The target was a DUF982 domain-containing protein from Phyllobacteriaceae.

Target sequence: MNPEAFSSPLFVKRAAYVVQEIAGLADAIDFLNDWPEDRRDMIHEAALRACYDAYDGRKPVSVARNAFFGFAKRVAILEDATSAMQWLAACKSGSGKVQL

Starting nanobody, numbered sequentially rather than by an antibody scheme: QVQLVESGGGMVQPGGSLRLSCAASGFTFSKSSMHWVRRAPGKGPEWVSTISGFRGNTYYADSVKGRFTISRDNAKNTLYLQMNSLKPEDTALYYCAKGDIFLDGDSLDFAYWGQGTQVTVSS

In silico complex, binder last:
């Protein structure tokens, strides 16, 4: 399947009442690169670096997932997987974006 | 300063083709997710397509799958939408938009988008 996939997806708030699925390295890198530049800090940088290191084969994908999880938790966008899975059943576009 | 300028719109008959372009400046285009959004007469905005920054993965609304192709040229900072098999319901003002995350906004309330280019499909 996708060798860059996370062991389980993470779900994050992208906008008011919109939840996005982060299923692997490409989703995480895209999300981190779309994060506003004026709100990037050391935790954002560490998560982005971990994701690129895993993409380049220098770290396990699980390390990148944990770094992204820490970023999402720190900036308070992490959503519960159970609630997110209910919303995902209503939307199938793109990276699994769900409008609440 | 972010600038997005759409072009390539026009009038075509049903079944025709158009290629839209969006010239981007003021940001690192190659890292940014980019989108096409359209607004038909008397309707709200409708997401059309997305291309990601990292891998160039592409995503489409069901209404355009198989007919539209999003692409990008990072060397020219340009986003494209190839529209084939056009239908009257594709008539709209087409915008390109930059994919910044906007936690307090709507899912279609992008922080940056252009003035739009008009596409009209009529017999």
């Amino acid at each position: 399947m996708n060798p860059e996939a996370f062991s389980s997806p993470l779900f994050v708030k992208r906008a008011a009442y919109v939840v996005q699925e982060i299923a692997g390295l490409a989703d995480a890198i895209d999300f981190l690169n779309d994060w506003p530049e004026d709100r990037r800090d050391m935790i954002h940088e560490a998560a982005l670096r971990a994701c690129y290191d895993a993409y380049d084969g220098r770290k396990p994908v699980s390390v990148a997932r944990n770094a992204f999880f820490g970023f999402a938790k720190r900036v308070a966008i992490l959503e519960d997987a159970t609630s997110a899975m209910q919303w995902l059943a209503a939307c199938k576009s793109g990276s699994g974006k769900v409008q609440l | 300063q972010v600038q997005l300028v759409e072009s390539g719109g026009g009038m075509v008959q049903p079944g025709g083709s158009l290629r839209l372009s969006c010239a981007a400046s003021g940001f690192t285009f190659s890292k940014s997710s980019m989108h096409w959004v359209r607004r038909a007469p008397g309707k709200g905005p409708e997401w059309v397509s997305t291309i990601s920054g990292f891998r160039g993965n592409t995503y489409y609304a069901d209404s355009v799958k198989g007919r539209f192709t999003i692409s990008r040229d990072n060397a020219k900072n340009t986003l494209y939408l190839q529209m084939n098999s056009l239908k009257p319901e594709d008539t709209a003002l087409y915008y390109c938009a930059k994919g910044d995350i906007f936690l307090d906004g709507d899912s279609l309330d992008f922080a940056y988008w252009g003035q739009g280019t008009q596409v009209t499909v009529s017999s």

All structures, and all judgments of whether a mutation strengthened, weakened or maintained binding, were computed rather than measured.

The first trial combined S52Y and F54L in the nanobody's CDR2, and the variant came out behind the starting design in the prediction. S52 had formed a hydrogen bond with target D30, while F54 had rested against target A26, I29, Y52 and Y55 and bonded to D30 through its backbone. The mutant could not be placed reliably on the target, so its contacts were unknown and neither mutation could be singled out. The starting design remained the baseline.

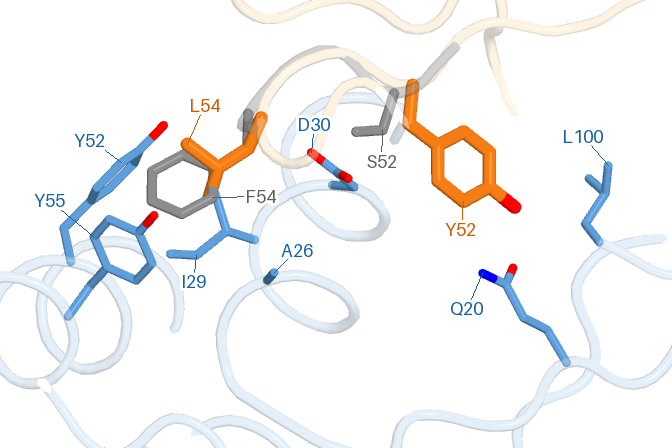
S52Y and F54L are shown near target A26, I29, D30, Y52 and Y55, with old side chains in gray, new ones in orange and target residues in blue. Each close-up shows one of several predicted models, with close polar atoms joined by dashes; the discussion ignores those that don't recur across predictions.

Trial 2 made I101W in CDR3 and left predicted binding essentially unchanged. The isoleucine had lain against target R14, F31, D34 and W35, sharing a main-chain hydrogen bond with D34. Tryptophan retained only the contact with R14, and the nearby binder residue L103 lost its hold on target K13, R14 and A16. The contacts did not explain why these losses cost so little. The baseline kept I101.

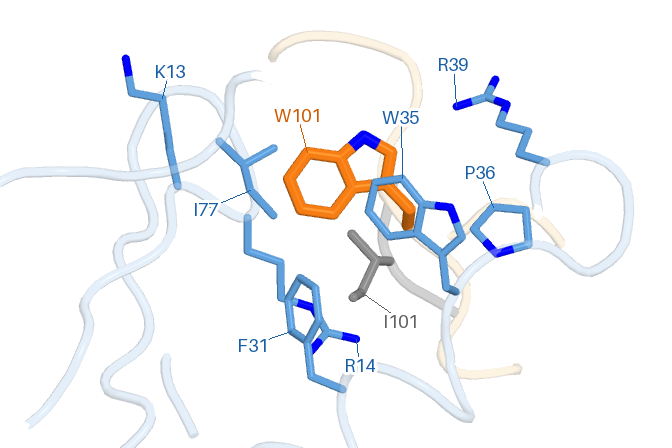
I101W is shown with target K13, R14, F31 and W35.

In trial 3, S52F and S107P together were predicted to stabilize the complex. At binder position 52, the hydrogen bond to target D30 gave way to an aromatic ring packed against D30 and W87. In CDR3, S107 had only grazed target A15 and V18, whereas proline sat against V18, A90 and G96 and made a backbone hydrogen bond to W87. The nanobody also shifted, bringing its P45 and L108 onto target V98 and its W47 onto target C91. The broader nonpolar contact probably accounted for the gain, although the trial could not divide the credit between the mutations. Both entered the baseline.

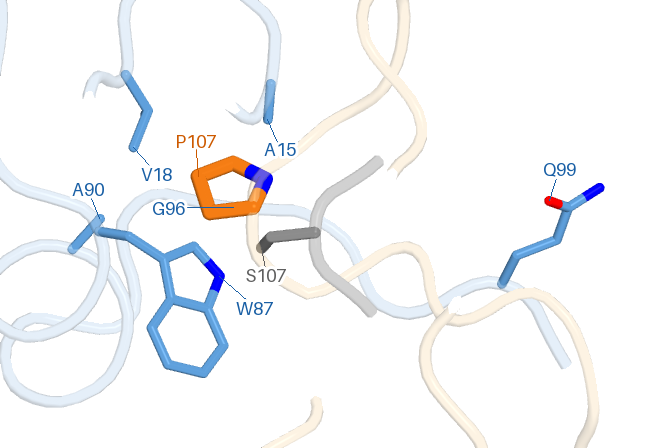
S107P is shown with target A15, V18, W87, A90 and G96.

Trial 4, K31T in CDR1, came out level with the baseline in the prediction. Lysine and threonine each leaned on target N33, suggesting that this contact needed neither a long side chain nor a positive charge. The mutation was not retained.

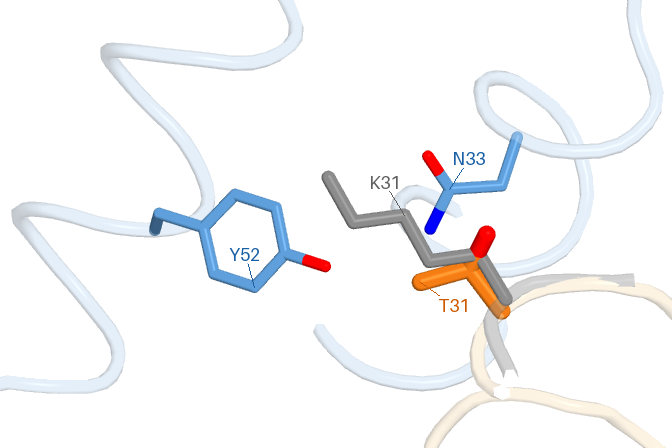
K31T is shown beside target N33 and Y52.

The F54I variant of trial 5 was predicted to bind more weakly. Isoleucine preserved the backbone hydrogen bond to target D30 and packed against I29, D30 and Y55, but it no longer reached target A26 or Y52. Both side chains are hydrophobic, so the difference probably lay in shape: a flat phenyl ring could span a patch that a shorter, branched side chain covered only in part. F54 stayed.

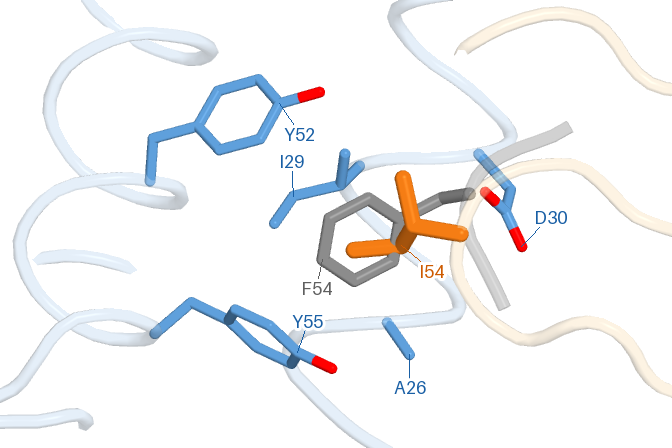
F54I is shown among target A26, I29, D30, Y52 and Y55.

Trial 6 paired F54P with I101V and came out far behind in the prediction. No dependable model of the complex emerged to show what replaced the extensive packing of the original residues. Proline lacks both an aromatic ring and a backbone amide hydrogen, so it may have disrupted the packing around target I29 and the bond to D30. Valine offered less surface to target F31 and W35 and may also have contributed. Both mutations were discarded.

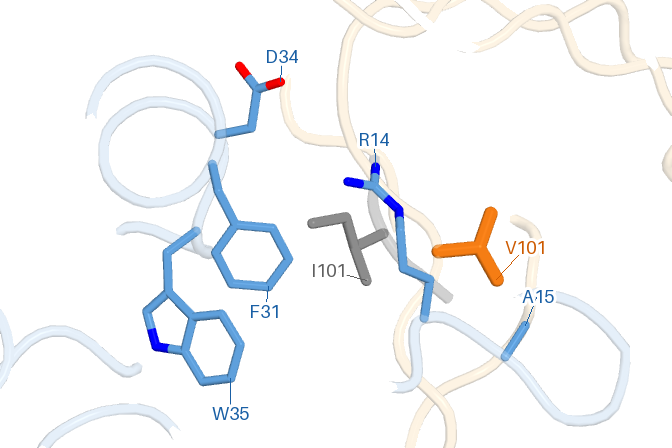
I101V is shown with target R14, F31, D34 and W35.

The CDR3 mutations L103R and L108D, combined in trial 7, were predicted to destabilize the complex. L103 had nestled among target K13, R14, W35 and I77, with a main-chain hydrogen bond to A16, but arginine merely brushed P36 and R39. Binder L108 had contacted target C91 and V98, whereas aspartate found no consistent partner. The nanobody moved, so that its Y59 met target K97 while its P45 and W47 left target V98 and C91. Charged side chains were plausibly a poor fit where leucines had packed, particularly an arginine beside the target's K13 and R14, but their effects were not separated. The baseline was unchanged.

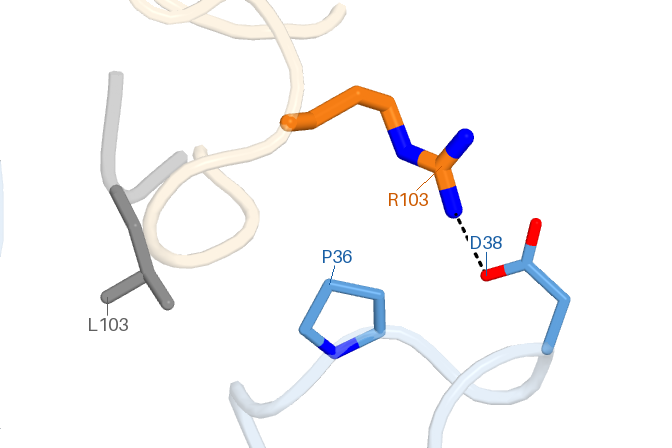
L103R is shown near target P36 and D38, with the previous binder superimposed on the new pose.

With R55S in CDR2, the nanobody of trial 8 was predicted to bind more tightly. R55 had formed a salt bridge with target E4 in the starting design, but in the baseline it only lay against target A26. Serine formed hydrogen bonds to target D30 through its backbone and its hydroxyl. Elsewhere, binder T50 met target W87, and binder D62 formed a salt bridge with target K92. A short donor close to a carboxylate apparently served better than a long, flexible side chain without a charged partner. R55S was carried forward.

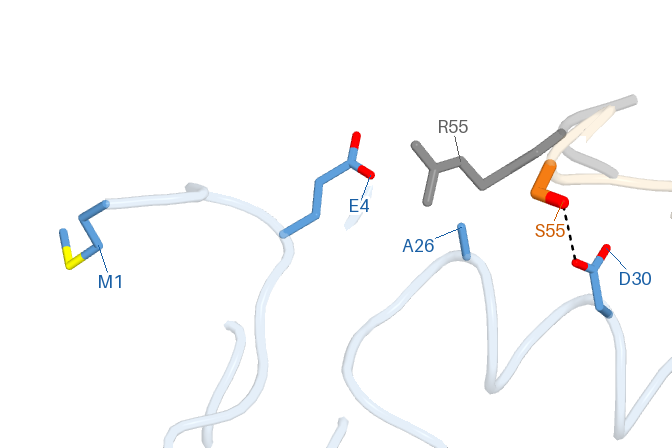
R55S is shown with target E4, A26 and D30.

Trial 9 introduced F54Y, which fell behind the baseline in the prediction. Tyrosine kept the contacts with target A26, I29 and Y52 and the backbone bond to D30, but lost target Y55. Binder W47, T50 and D62 also parted from target L88, W87 and K92, respectively. Aromatic character alone thus seemed insufficient, perhaps because the added hydroxyl was hard to accommodate without moving the ring. Phenylalanine was retained.

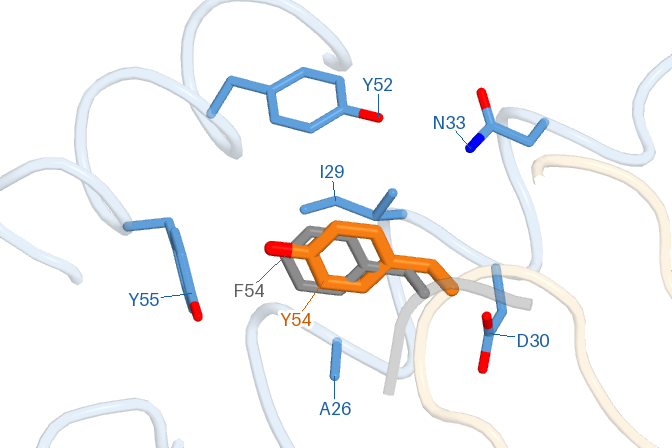
F54Y is shown among target A26, I29, D30, Y52 and Y55.

In trial 10, G53N was predicted to stabilize the complex. Glycine, having no side chain, had made only glancing contact with target D30. Asparagine packed against target D30 and N33 and formed hydrogen bonds with N33, D34 and the backbone of D30. An amide can both donate and accept hydrogen bonds, which probably suited this polar face of the target helix. N53 became part of the baseline.

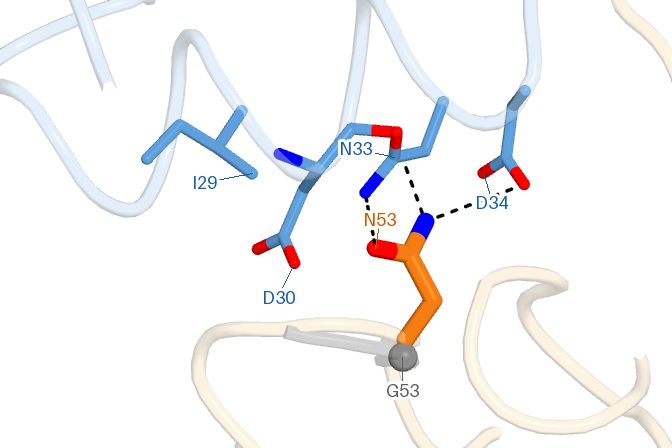
G53N is shown with target D30, N33 and D34.

Trial 11 combined S33N in CDR1 with D109Y in CDR3, and the variant was predicted to bind much more weakly. Binder S33 had bonded to target D34 through backbone and side chain. Asparagine kept a side-chain bond, packed against D34 and reached the backbone of target D30, but lost the backbone bond to D34. Meanwhile, binder N53 lost its packing on D30 and its bond to D34, and binder L103 left target W35. Binder position 109 touched target Q99 before and after. Competition between the binder's asparagines for the same aspartates was a plausible cause, although D109Y could not be excluded. Neither mutation was kept.

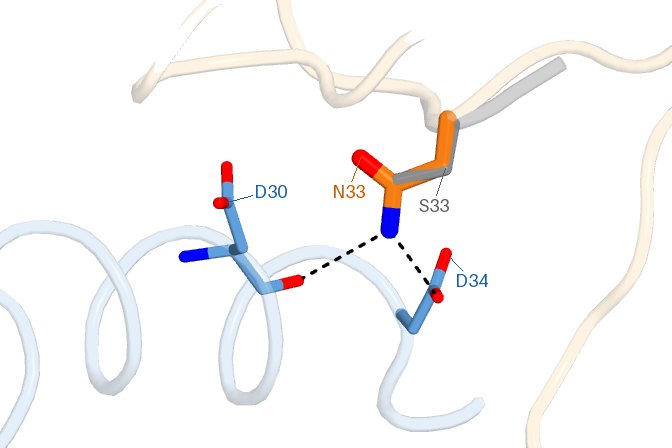
S33N is shown beside target D30 and D34.

Trial 12 made P107Y and came out ahead in the prediction. Tyrosine preserved the proline's contacts with target V18, A90 and G96 and its backbone hydrogen bond to W87, while adding packing against W87, C91 and G94. The large ring probably covered more of the surface at the end of this target helix, where small residues leave room for a close approach. The rigidity of proline was evidently dispensable, and Y107 joined the baseline.

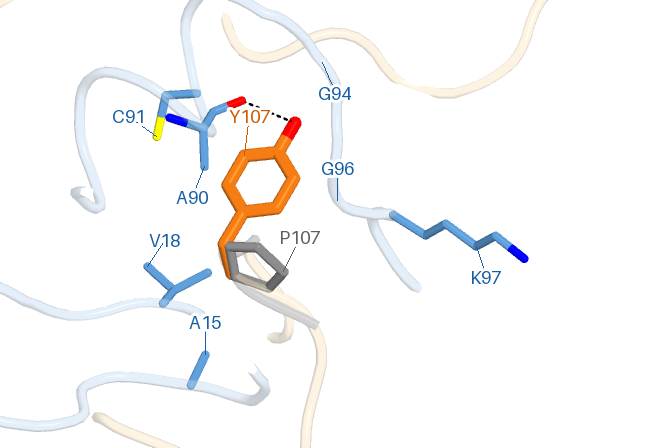
P107Y is shown with target V18, A90, C91, G94 and G96.

Trial 13 applied F54I to the updated baseline, where it was predicted to destabilize the complex severely. Isoleucine contacted target A26, I29, D30 and Y55 and kept the backbone bond to D30, but again missed target Y52. In addition, binder N53 lost its hydrogen bond to the D30 backbone and its interactions with target N33. The penalty may have exceeded that of trial 5 because the phenyl ring now also helped to position a neighbor with bonds of its own. The mutation was again set aside.

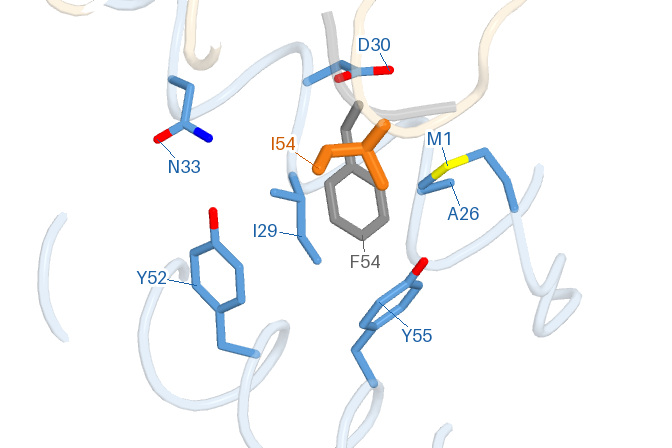
F54I is shown with target A26, I29, D30, N33, Y52 and Y55.

I101Q, in trial 14, came out far behind in the prediction. Glutamine only skimmed target R14, giving up the isoleucine's packing against F31, D34 and W35 and its main-chain bond to D34. Binder K31, H35 and L103 also lost contact with target N33, W87 and W35, respectively. Tryptophan had shed similar local contacts without a clear penalty, albeit in an earlier baseline, so the polarity of glutamine may have mattered more than any particular lost contact. I101 remained in place.

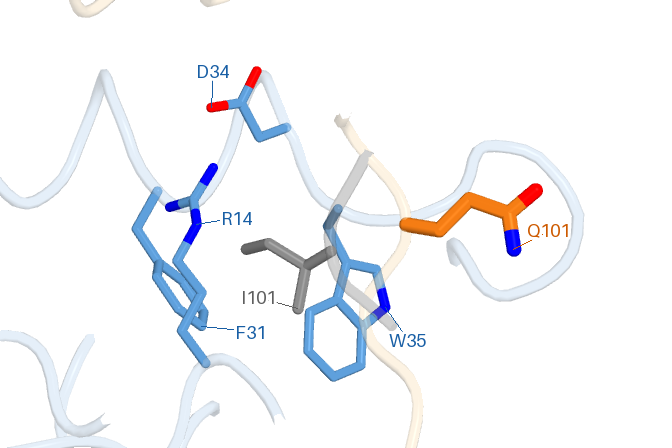
I101Q is shown with target R14, F31, D34 and W35.

Trial 15 restored a starting residue with Y107S, and the variant was predicted to bind more weakly. The tyrosine's broad packing and its backbone bond to target W87 were replaced by marginal contact with A15 and V18. Binder H35, T50 and F52 all lost target W87, although F52 gained target Q20. This suggested that residue 107 also helped to seat other parts of the nanobody against W87. The baseline kept its tyrosine.

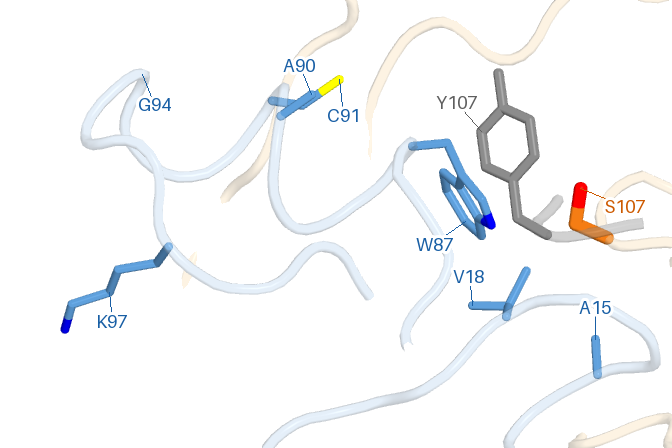
Y107S is shown with target A15, V18, W87, A90 and C91.

In trial 16, the pair S32Y and L108W was predicted to destabilize the complex. Binder S32 had scarcely reached target D34, and binder L108 no longer had a steady partner in this baseline. Tyrosine packed against and hydrogen-bonded to target E37, and tryptophan lay on target G96. However, binder K31 and D106 lost their contacts with target N33 and K97. The bulkier side chains may have gained contacts at their neighbors' expense, though the responsibility of each was unresolved. Neither was adopted.

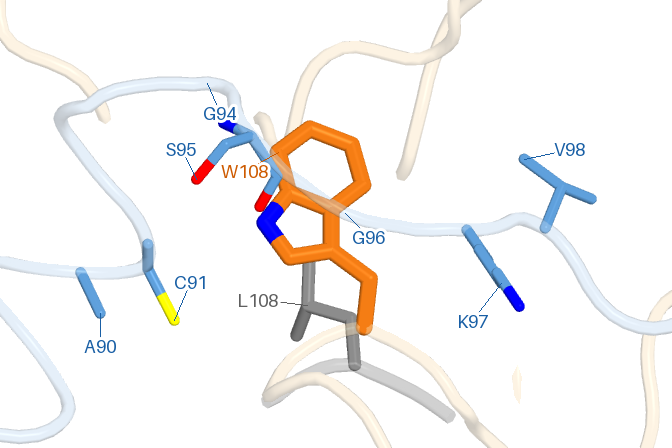
L108W is shown near target C91, G94, G96, K97 and V98.

Trial 17 made L103V, with no appreciable change in predicted binding. Valine kept the packing against target K13 and W35 and the main-chain hydrogen bond with A16. It fell short of target R14 and I77, while binder D100 gained contact with target P36. A smaller hydrophobic residue thus appeared adequate but offered no advantage, and L103 was retained.

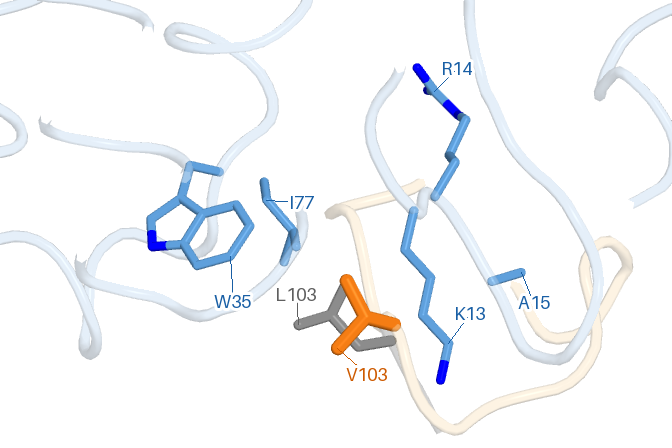
L103V is shown with target K13, R14, W35 and I77.

The best design overall was that of trial 12, which differed from the start by S52F, G53N, R55S and S107Y. It was predicted to bind far more tightly than the starting nanobody, and its interface was modeled with confidence.

Final sequence: QVQLVESGGGMVQPGGSLRLSCAASGFTFSKSSMHWVRRAPGKGPEWVSTIFNFSGNTYYADSVKGRFTISRDNAKNTLYLQMNSLKPEDTALYYCAKGDIFLDGDYLDFAYWGQGTQVTVSS

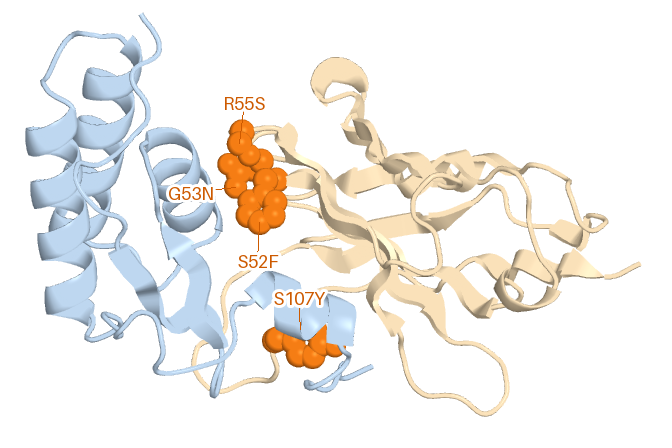
The final complex is shown with the target in pale blue, the nanobody in pale orange and the side chains introduced by S52F, G53N, R55S and S107Y as orange spheres.

The predictions favored a binder that met the target helix bearing D30, N33 and D34 with compact hydrogen-bonding residues: serine at binder positions 33 and 55 and asparagine at 53. Beside them, position 54 called for phenylalanine to span target A26, I29, Y52 and Y55. Around target W87, the favored arrangement was aromatic, with tyrosine at binder position 107 and phenylalanine at 52, although the latter was never tested alone. Hydrophobic residues at binder positions 101 and 103 suited the patch around target R14 and W35, with some latitude in size. The nanobody's framework extended the interface, placing W47 against target C91 and K92, and P45, Y95 and W113 against target L100.

The changes to avoid, according to the predictions, were isoleucine or tyrosine at binder position 54, polar glutamine at 101 and a small serine at 107. Charges at 103 and 108, bulky rings at 32 and 108, and S33N with D109Y were also disfavored, although only as pairs. In general, the predictions rewarded added contacts when the interactions around target D30, D34, W35 and W87 were largely preserved and neighboring binder residues kept their partners.